# Reviewing an antibody Fv against an ArsR/SmtB-family regulator

## The target and its site

The target is a metalloregulator transcription factor of the ArsR/SmtB family, from Microbacterium; the sequence shown may be only one domain of it. Many members of this family are repressors that leave DNA when they bind metal ions.

Target sequence: MDEVEQEDMVFRALTDPTRRTILLLLGSAGQLSVSEISDHFPTIGRTAISAHLRVLREAGLVIEEKEGRRRLYQLGPNRASFAIEFLRQVYESSFVDEASGSRRGRPTREKQRDAQRFARRSVG

The binder is an antibody Fv, one heavy and one light variable domain. Residues are numbered sequentially along each chain shown, not by an antibody scheme.

Starting design: VH: QVQLQQSAAELARPGASVKMSCKASGYTFNNDHAHWIKQRPGQGLEWIGYIGITFNIIEYNQKFRDKTTLTADKSSSTAYMQLSSLTSEDSAVYYCARLIPKTRALEYWGQGTLVTVSA VL: QAVVTQESALTTSPGETVTLTCRSSTGAITEDYYVNWVQEKPDHLFTGLIGGTSYRIPGVPARFSGSLIGDKAALTITGAQTEDEAIYFCALADDADMVFGGGTKLTVL

Structure prediction before any mutation:
């Protein structure tokens, strides 16, 4: 899978508010089973929660690990770092960061290249 | 003894806001959810939404999303509901019920808070 | 949004078995839906009976049971008592929403 396709999968995965809430939950709670995740969404069936987790896993945003018969989920690597850096660069001039006082907080060349690659894909 | 105590009845004018509470005592809940339900005179029950107390996971019935704000204070075991821009259609009894996630049961019900909106 | 339909009224006698039903306009109620049954007695006294479709809440008499029957959810009262005269609501949780039925008035004569 190329990087452009993976990046698009991340954005598609983040469009759904339930999936975003699942990510927040895992960030706070660490590692949870499908049943434990489902307990936080009493108005959503277990099958739908499993489908959300599949979308998140395929986008690389969560990791599934098997522990006996249980399947446990946790946050994956930050596959959204490209989007974080892209948005920072797009809106950096819109935020006067006078509290910083340091230029060492500027994105690295690698992060800047990631943002520019994403921008070119969006244009075409 | 588990008890859900809801705040006292409210009399409000159109356009005002009211904030009601639902406090649990006799039970230290973990991960339970406070559901809010509306009952108008002669009408059935309408689900407003819930708030998960531990992680502030909130779902609204879309009908009430612009009307309602749900909050919670975990340390006091209290859930709150604020209704804004009140109209006569908001005159109702509002119930809180605590749902236990593992059983998916609305196990505990409060006594209701009567809201009367009068011109 | 789903419409949840219940019988408007049912009459039974002490000792009889009665079944109340709950149907969704959007299709069959399956184990992916979570059904609650709630009793309303006079003066707006609400008591939870059943959650998670079939879980009897602690303290609820054993004569109350919840199940799925065909495409519907059901509350069965085995050996109805006169104090069971009440209004019974089902609530169906589905697709990030919860919908109450219109309620069934149960009369025990």
């Amino acid at each position: 899978m190329d990087e452009v396709e993976q990046e698009d999968m991340v954005f598609r995965a983040l469009t759904d508010p339930t999936r975003r809430t699942i990510l927040l939950l895992l960030g706070s709670a660490g590692q949870l089973s499908v049943s434990e995740i489902s307990d936080h969404f009493p108005t959503i069936g277990r099958t739908a929660i499993s489908a959300h987790l599949r979308v998140l896993r395929e986008a690389g945003l969560v990791i599934e690990e098997k522990e006996g018969r249980r399947r446990l989920y946790q946050l994956g690597p930050n596959r959204a770092s490209f989007a974080i850096e892209f948005l920072r660069q797009v809106y950096e001039s819109s935020f006067v960061d006078e509290a910083s006082g340091s230029r060492r907080g500027r994105p690295t060349r690698e992060k800047q290249r990631d943002a520019q690659r994403f921008a070119r894909r969006s244009v075409g | 003894q588990v008890q859900l105590q809801q705040s006292a009845a409210e009399l409000a004018r159109p356009g005002a806001s009211v904030k009601m509470s639902c406090k649990a005592s006799g039970y230290t809940f973990n991960n339970d959810h406070a559901h809010w339900i509306k009952q108008r005179p002669g009408q059935g029950l309408e689900w407003i939404g819930y708030i998960g107390i531990t992680f502030n996971i909130i779902e609204y019935n879309q009908k009430f999303r612009d009307k309602t704000t749900l909050t919670a204070d975990k340390s006091s075991s209290t859930a709150y509901m604020q209704l804004s821009s009140l109209t006569s259609e908001d005159s109702a009894v509002y119930y809180c019920a605590r749902l236990i996630p593992k059983t998916r049961a609305l196990e505990y019900w409060g006594q209701g808070t009567l809201v009367t909106v009068s011109a | 949004q789903a419409v949840v339909t219940q019988e408007s009224a049912l009459t039974t006698s002490p000792g009889e078995t009665v079944t109340l039903t709950c149907r969704s306009s959007t299709g069959a109620i399956t184990e992916d839906y979570y059904v609650n049954w709630v009793q309303e007695k006079p003066d707006h006294l609400f008591t939870g009976l059943i959650g998670g479709t079939s879980y009897r809440i602690p303290g609820v008499p054993a004569r109350f049971s919840g199940s799925l029957i065909g495409d519907k959810a059901a509350l069965t009262i085995t050996g109805a008592q006169t104090e069971d005269e009440a209004i019974y609501f089902c609530a169906l949780a589905d697709d990030a929403d919860m919908v109450f039925g219109g309620g069934t008035k149960l009369t025990v004569l």

Every structure and every change in binding described here is a model's computation; none of it has been observed in an experiment.

The site is a loop, Phe41 to Gly45, flanked by helical residues: Ser38, Asp39 and His40 before it, Arg46 and Thr47 after it. A second helical face, including Thr21, Leu25, Ser28 and Ala29, lies alongside. In the starting model the heavy chain covers His40, Pro42 and that helical face, while the light chain takes Thr43, Ile44 and Thr47.

## Heavy CDR-H3 at Ser38 to Pro42

The first variant carries heavy Arg104 to Thr. Arg104 sits in CDR-H3, where its side chain hydrogen-bonds to the target's Ser38 side chain and to the backbone of Ser38, Phe41 and Pro42, while also packing against Pro42.

After Arg104 to Thr, the binder is predicted to bind more loosely, and the starting design remains the running best. The model gives no placement of Thr104 that can be trusted, so its contacts cannot be read. A likely reason is size: threonine is much shorter than arginine and can hardly span the same set of partners.

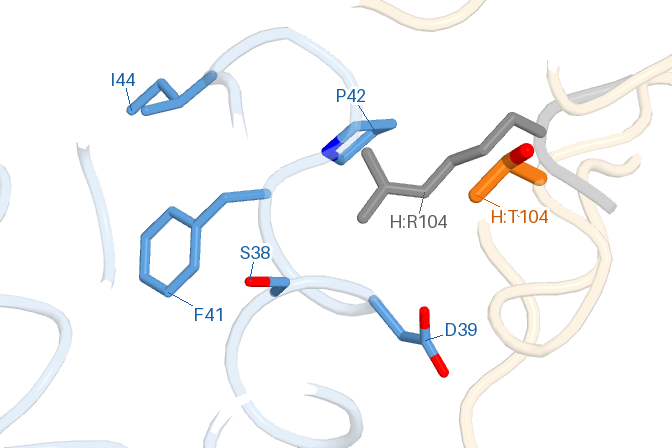
Close-up of heavy Arg104 to Thr, with the old side chain in gray, the new one in orange and the target's Ser38, Asp39, Phe41, Pro42 and Ile44 in blue. Only one of the repeated predictions is pictured each time, with dashes for its possible hydrogen bonds; the discussion ignores those that don't recur across predictions.

The next variant changes the same residue, heavy Arg104 to His, and so puts the same hydrogen bonds and Pro42 packing at stake.

The Arg104 to His variant is predicted to bind the target far worse, and it is dropped. Again the new side chain has no reliable position. Histidine is polar but shorter than arginine, and probably cannot replace its several hydrogen bonds at once.

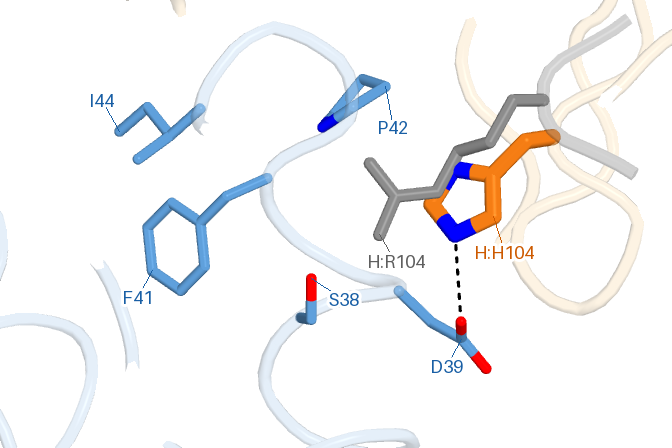
Close-up of heavy Arg104 to His, with the target's Ser38, Asp39, Phe41, Pro42 and Ile44.

## The light chain along the loop, and heavy Tyr50

Light Ala96 to Ile comes next. Ala96, in CDR-L3, pairs backbone to backbone with the target's Thr43, and its small side chain rests on Ile44.

It is Ala96 to Ile whose predicted consequences are reported here: binding worsens greatly, and the running best stands. The model is unsure of the interface it draws, so the fate of the Thr43 pairing is unknown. The bulkier, branched isoleucine may crowd this close backbone contact.

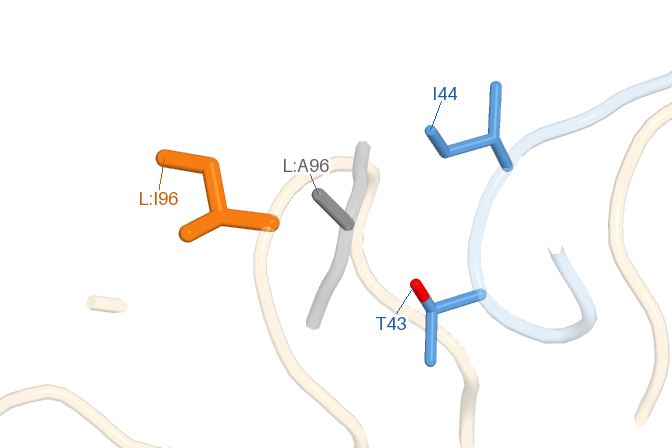
Close-up of light Ala96 to Ile, with the target's Thr43 and Ile44.

A double variant follows: heavy Tyr50 to Trp with light Asp32 to Tyr. Tyr50, in CDR-H2, hydrogen-bonds to the backbone of the target's His40 and packs on Pro42 and Thr43. Asp32, in CDR-L1, hydrogen-bonds to Thr47.

Introducing the pair into the binder is predicted to decrease its affinity for the target sharply, so neither mutation is kept. No dependable contacts emerge for either residue. Both replacements are larger, and the tyrosine also removes a negative charge, but the result cannot be divided between them.

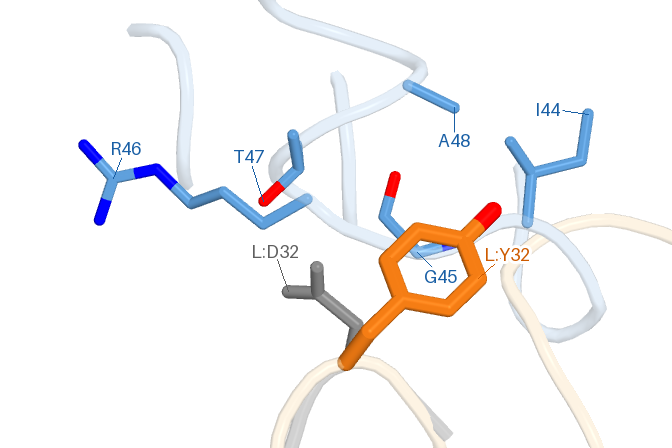
Close-up of light Asp32 to Tyr, laid onto the earlier design's pose, with the target's Ile44, Gly45, Arg46, Thr47 and Ala48.

## Heavy CDR-H2 and CDR-H1 around His40

Heavy Phe55 to Tyr alters CDR-H2 where it meets the second helical face. Phe55 packs on the target's Leu25, Ser28 and His40.

With Phe55 to Tyr, binding is predicted to improve over the running best, and this variant takes its place. Tyr55 keeps all three contacts and adds Ala29. Elsewhere, light Asp32 gains packing on Gly45 and hydrogen bonds to the backbone of Arg46 and Thr47, while heavy Arg104 loses its bond to the Phe41 backbone. Tyrosine keeps the aromatic ring and adds a polar hydroxyl, which plausibly suits a surface that is part greasy, part polar.

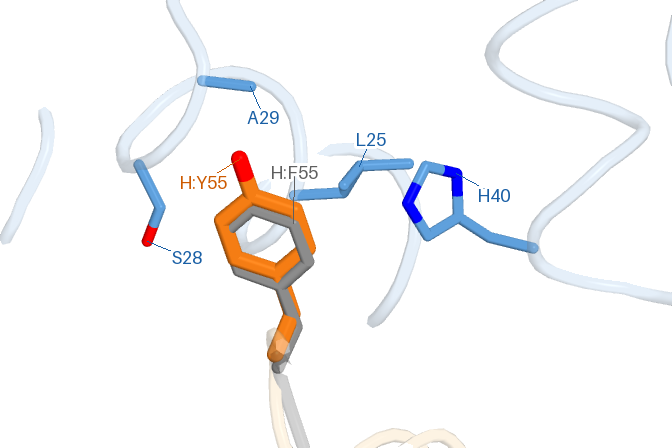
Close-up of heavy Phe55 to Tyr, with the target's Leu25, Ser28, Ala29 and His40.

Next, heavy His33 to Phe is paired with light Ala96 to Asp. His33, in CDR-H1, packs on the target's His40 and Pro42; Ala96 still holds the Thr43 backbone and touches Ile44.

What this pair does to predicted binding, relative to the running best, is reduce it severely, and both mutations are discarded. The model commits to no clear arrangement for either new residue. Phenylalanine gives up histidine's polarity and aspartate brings a negative charge, but nothing here separates their effects.

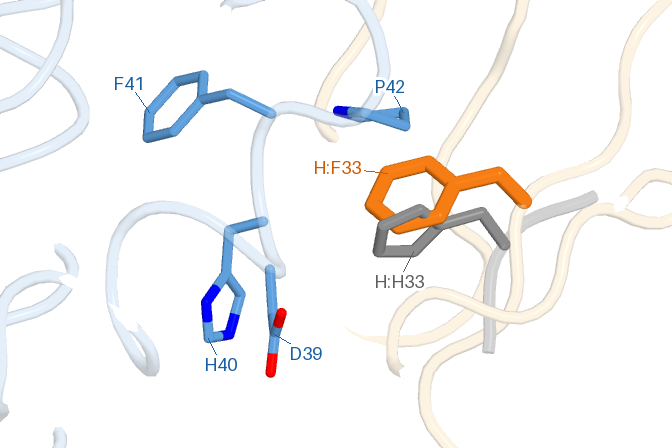
Close-up of heavy His33 to Phe, with the target's Asp39, His40, Phe41 and Pro42.

Another pair is heavy Tyr55 to Ile with heavy Arg104 to Tyr. Tyr55 covers Leu25, Ser28, Ala29 and His40. Arg104 now forms a salt bridge with the target's Asp39, alongside its Pro42 packing and its hydrogen bonds to Ser38, side chain and backbone.

After these two mutations, the binder likely binds much more loosely, by the model's estimate, and the running best is unchanged. Neither new side chain is placed with any certainty. One mutation removes an aromatic ring and the other a positive charge facing Asp39; either loss could contribute.

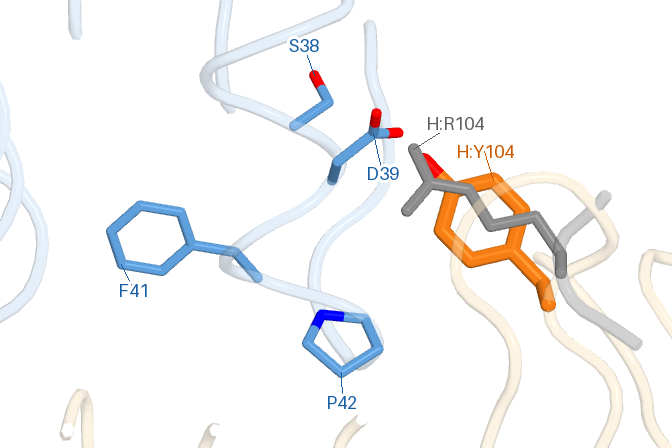
Close-up of heavy Arg104 to Tyr, with the target's Ser38, Asp39, Phe41 and Pro42.

## Light Asp32, then back to His33 and Tyr55

Light Asp32 to Asn is a near-isosteric swap. Asp32 packs on the target's Gly45 and hydrogen-bonds to the Thr47 side chain and to the backbone of Arg46 and Thr47.

The Asp32 to Asn variant is predicted to bind the target worse, and aspartate stays. Asn32 keeps only a marginal contact with Gly45. Light Tyr34 loses its hydrogen bond to the Arg46 backbone, and heavy Arg104 exchanges its Asp39 salt bridge for a bond to the Phe41 backbone. Since size barely changes, the lost negative charge is the likeliest cause.

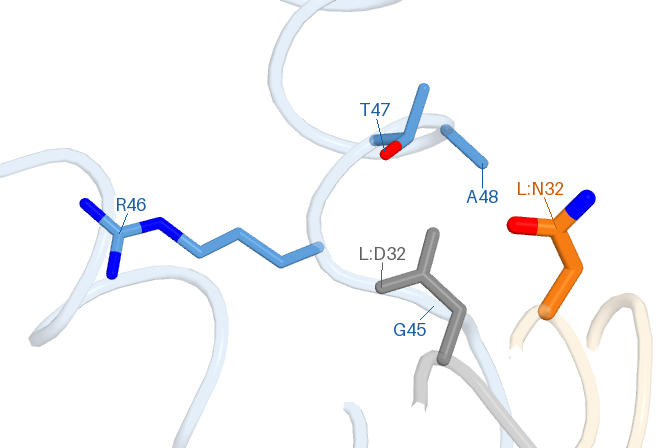
Close-up of light Asp32 to Asn, with the target's Gly45, Arg46, Thr47 and Ala48.

Heavy His33 to Tyr tests CDR-H1 by itself. As before, His33 packs on His40 and Pro42.

It is His33 to Tyr whose predicted consequences are reported here: binding worsens by a wide margin, and histidine is retained. The modelled contacts are too uncertain to interpret. Tyrosine is polar as well as aromatic, so its larger size is a plausible problem.

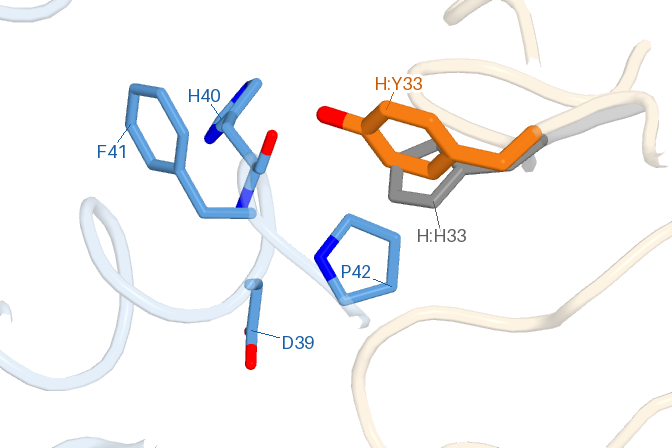
Close-up of heavy His33 to Tyr, with the target's Asp39, His40, Phe41 and Pro42.

Heavy Tyr55 to Thr returns to the residue that packs on Leu25, Ser28, Ala29 and His40.

Introducing Tyr55 to Thr into the binder is predicted to decrease its affinity for the target greatly, and Tyr55 stays. Thr55 has no well-defined position. Threonine keeps a hydroxyl but loses the ring, which suggests that the broad aromatic surface matters here.

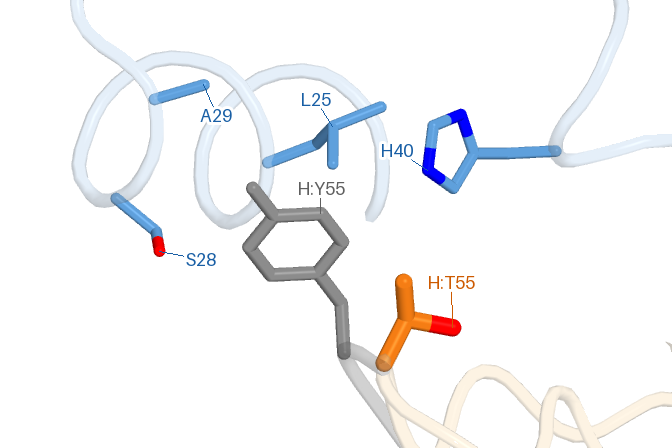
Close-up of heavy Tyr55 to Thr, with the target's Leu25, Ser28, Ala29 and His40.

## Light CDR-L3 and the helical face at Thr21

Two neighbouring light-chain mutations come together: Ala96 to Lys and Asp97 to Glu. Ala96 makes its usual backbone pairing with Thr43 and packs on Ile44; Asp97 only grazes Thr43.

With both in place, binding is predicted to improve over the running best, and the pair is carried forward. Lys96 keeps the old contacts, and its backbone makes a further hydrogen bond to Thr43. Glu97 remains peripheral. Because the added bond comes from the backbone, the contacts do not show what the lysine side chain contributes, nor how the gain divides between the two mutations.

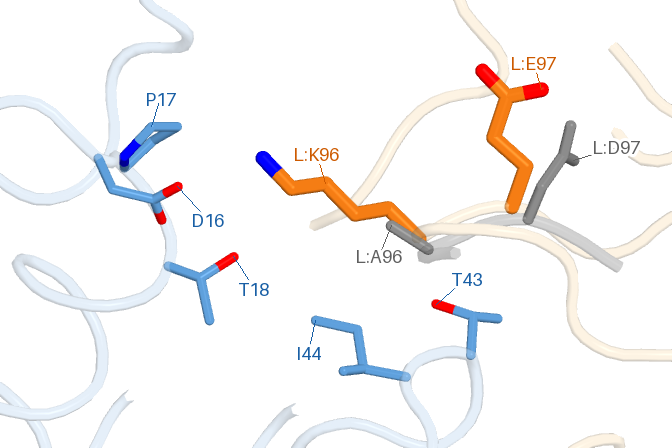
Close-up of light Ala96 to Lys and Asp97 to Glu, with the target's Asp16, Pro17, Thr18, Thr43 and Ile44.

Heavy Ile57 to Val trims a CDR-H2 side chain that packs on the target's Thr21, Leu25, His40 and Phe41.

What Ile57 to Val does to predicted binding, relative to the running best, is reduce it, and isoleucine stays. Val57 still reaches Thr21 and Phe41 but not Leu25 or His40. The shorter side chain probably fills this greasy patch less well.

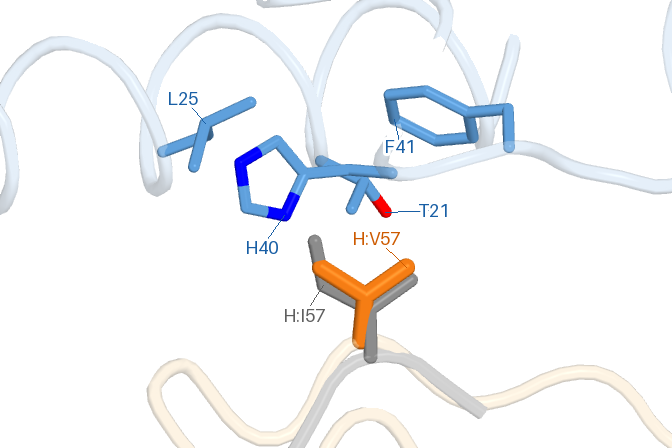
Close-up of heavy Ile57 to Val, with the target's Thr21, Leu25, His40 and Phe41.

## Heavy CDR-H1 and CDR-H3 around Asp39

Heavy Pro101 to Gly changes CDR-H3 at a proline that packs on the target's Asp39.

After Pro101 to Gly, the binder likely binds tighter, according to the model, and this becomes the running best. Gly101 itself hardly meets Asp39. Heavy Asn31 now hydrogen-bonds to the Asp39 backbone and the His40 side chain, and His33 to the His40 backbone. In exchange, Trp47 loses Thr43, Tyr50 its bond to the His40 backbone, and Lys102 its salt bridge with Asp39. Glycine is smaller and more flexible than proline, which may let the neighbouring loops resettle.

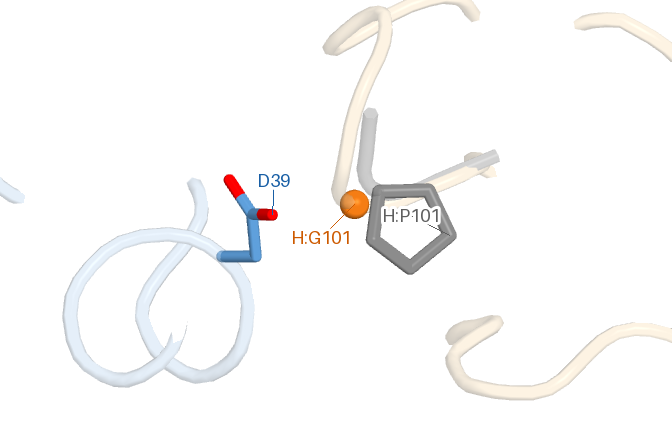
Close-up of heavy Pro101 to Gly, with the target's Asp39.

The next variant joins heavy Asn31 to Asp and heavy Leu99 to Lys. Asn31 has its new hydrogen bonds and also packs on His40; Leu99, in CDR-H3, packs on Pro42.

The double variant is predicted to bind the target worse, and it is not kept. Asp31 is left with a glancing touch on His40, and Lys99 with one on Asp39. His35 gains Pro42 and Trp47 regains Thr43, but light Tyr34 loses the Arg46 backbone. Aspartate adds negative charge near Asp39, and lysine replaces a greasy side chain beside Pro42; their shares remain unknown.

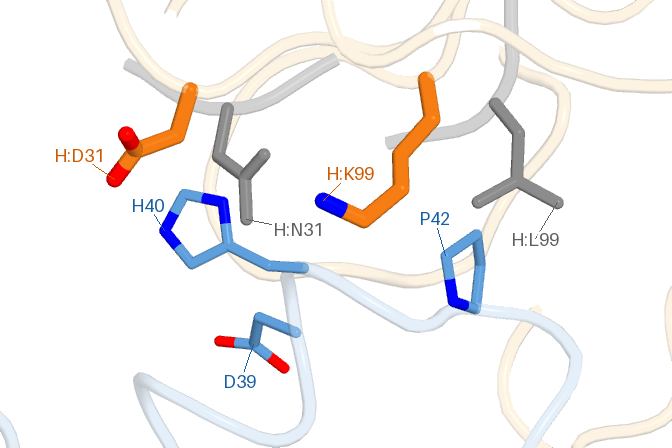
Close-up of heavy Asn31 to Asp and Leu99 to Lys, with the target's Asp39, His40 and Pro42.

Heavy His33 to Phe now appears alone. His33 hydrogen-bonds to the His40 backbone and packs on His40 and Pro42.

It is His33 to Phe whose predicted consequences are reported here: binding worsens, and histidine stays. Phe33 keeps the packing but not the hydrogen bond, which its side chain cannot make. Tyr55 also loses Ser28 and Ala29, and Arg104 the Pro42 backbone.

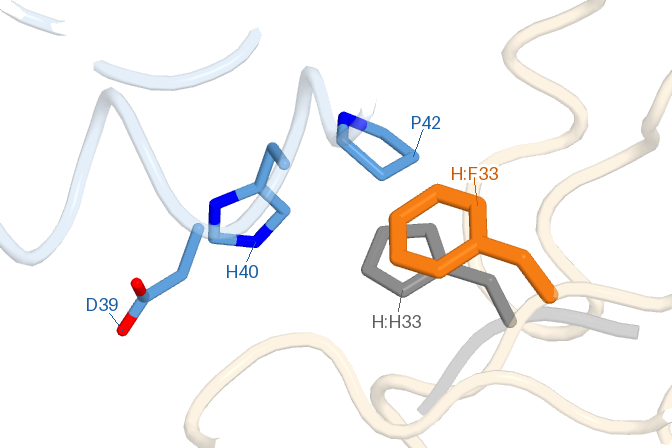
Close-up of heavy His33 to Phe, with the target's Asp39, His40 and Pro42.

## The final design

The overall best is therefore the design carrying heavy Phe55 to Tyr and Pro101 to Gly with light Ala96 to Lys and Asp97 to Glu. It is predicted to bind far better than the starting design, through an interface the model places with confidence.

Final design: VH: QVQLQQSAAELARPGASVKMSCKASGYTFNNDHAHWIKQRPGQGLEWIGYIGITYNIIEYNQKFRDKTTLTADKSSSTAYMQLSSLTSEDSAVYYCARLIGKTRALEYWGQGTLVTVSA VL: QAVVTQESALTTSPGETVTLTCRSSTGAITEDYYVNWVQEKPDHLFTGLIGGTSYRIPGVPARFSGSLIGDKAALTITGAQTEDEAIYFCALADDKEMVFGGGTKLTVL

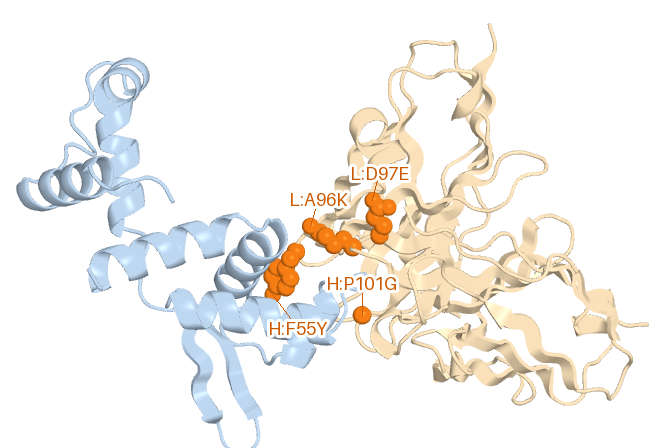
The whole final complex, with the target in pale blue, the binder in pale orange and the side chains that differ from the start as orange spheres.

## What this target wants from a binder

The predictions favor a heavy chain that combines aromatic, greasy and hydrogen-bonding groups around His40 and Pro42. Position 55 wants a broad aromatic side chain, with tyrosine ahead of phenylalanine and threonine a poor substitute. Position 57 favors isoleucine's fuller reach over valine. Position 33 favors histidine over either phenylalanine or tyrosine.

In CDR-H3, Arg104 is best left alone: threonine and histidine each cost predicted binding, and tyrosine fares badly in company with another mutation. Glycine is preferred to proline at 101. Asn31 and Leu99 look worth keeping, though they were only changed together.

On the light chain, position 32 favors aspartate over asparagine, and tyrosine there appears only in a failed pair. Position 96 should preserve the backbone pairing with Thr43. Lysine is favored there alongside Glu97, isoleucine is strongly disfavored, and aspartate is doubtful because it was tried only with a heavy-chain mutation.

The main things to avoid are shortening the side chains that span several target residues, and trading away polar or charged groups that already have partners.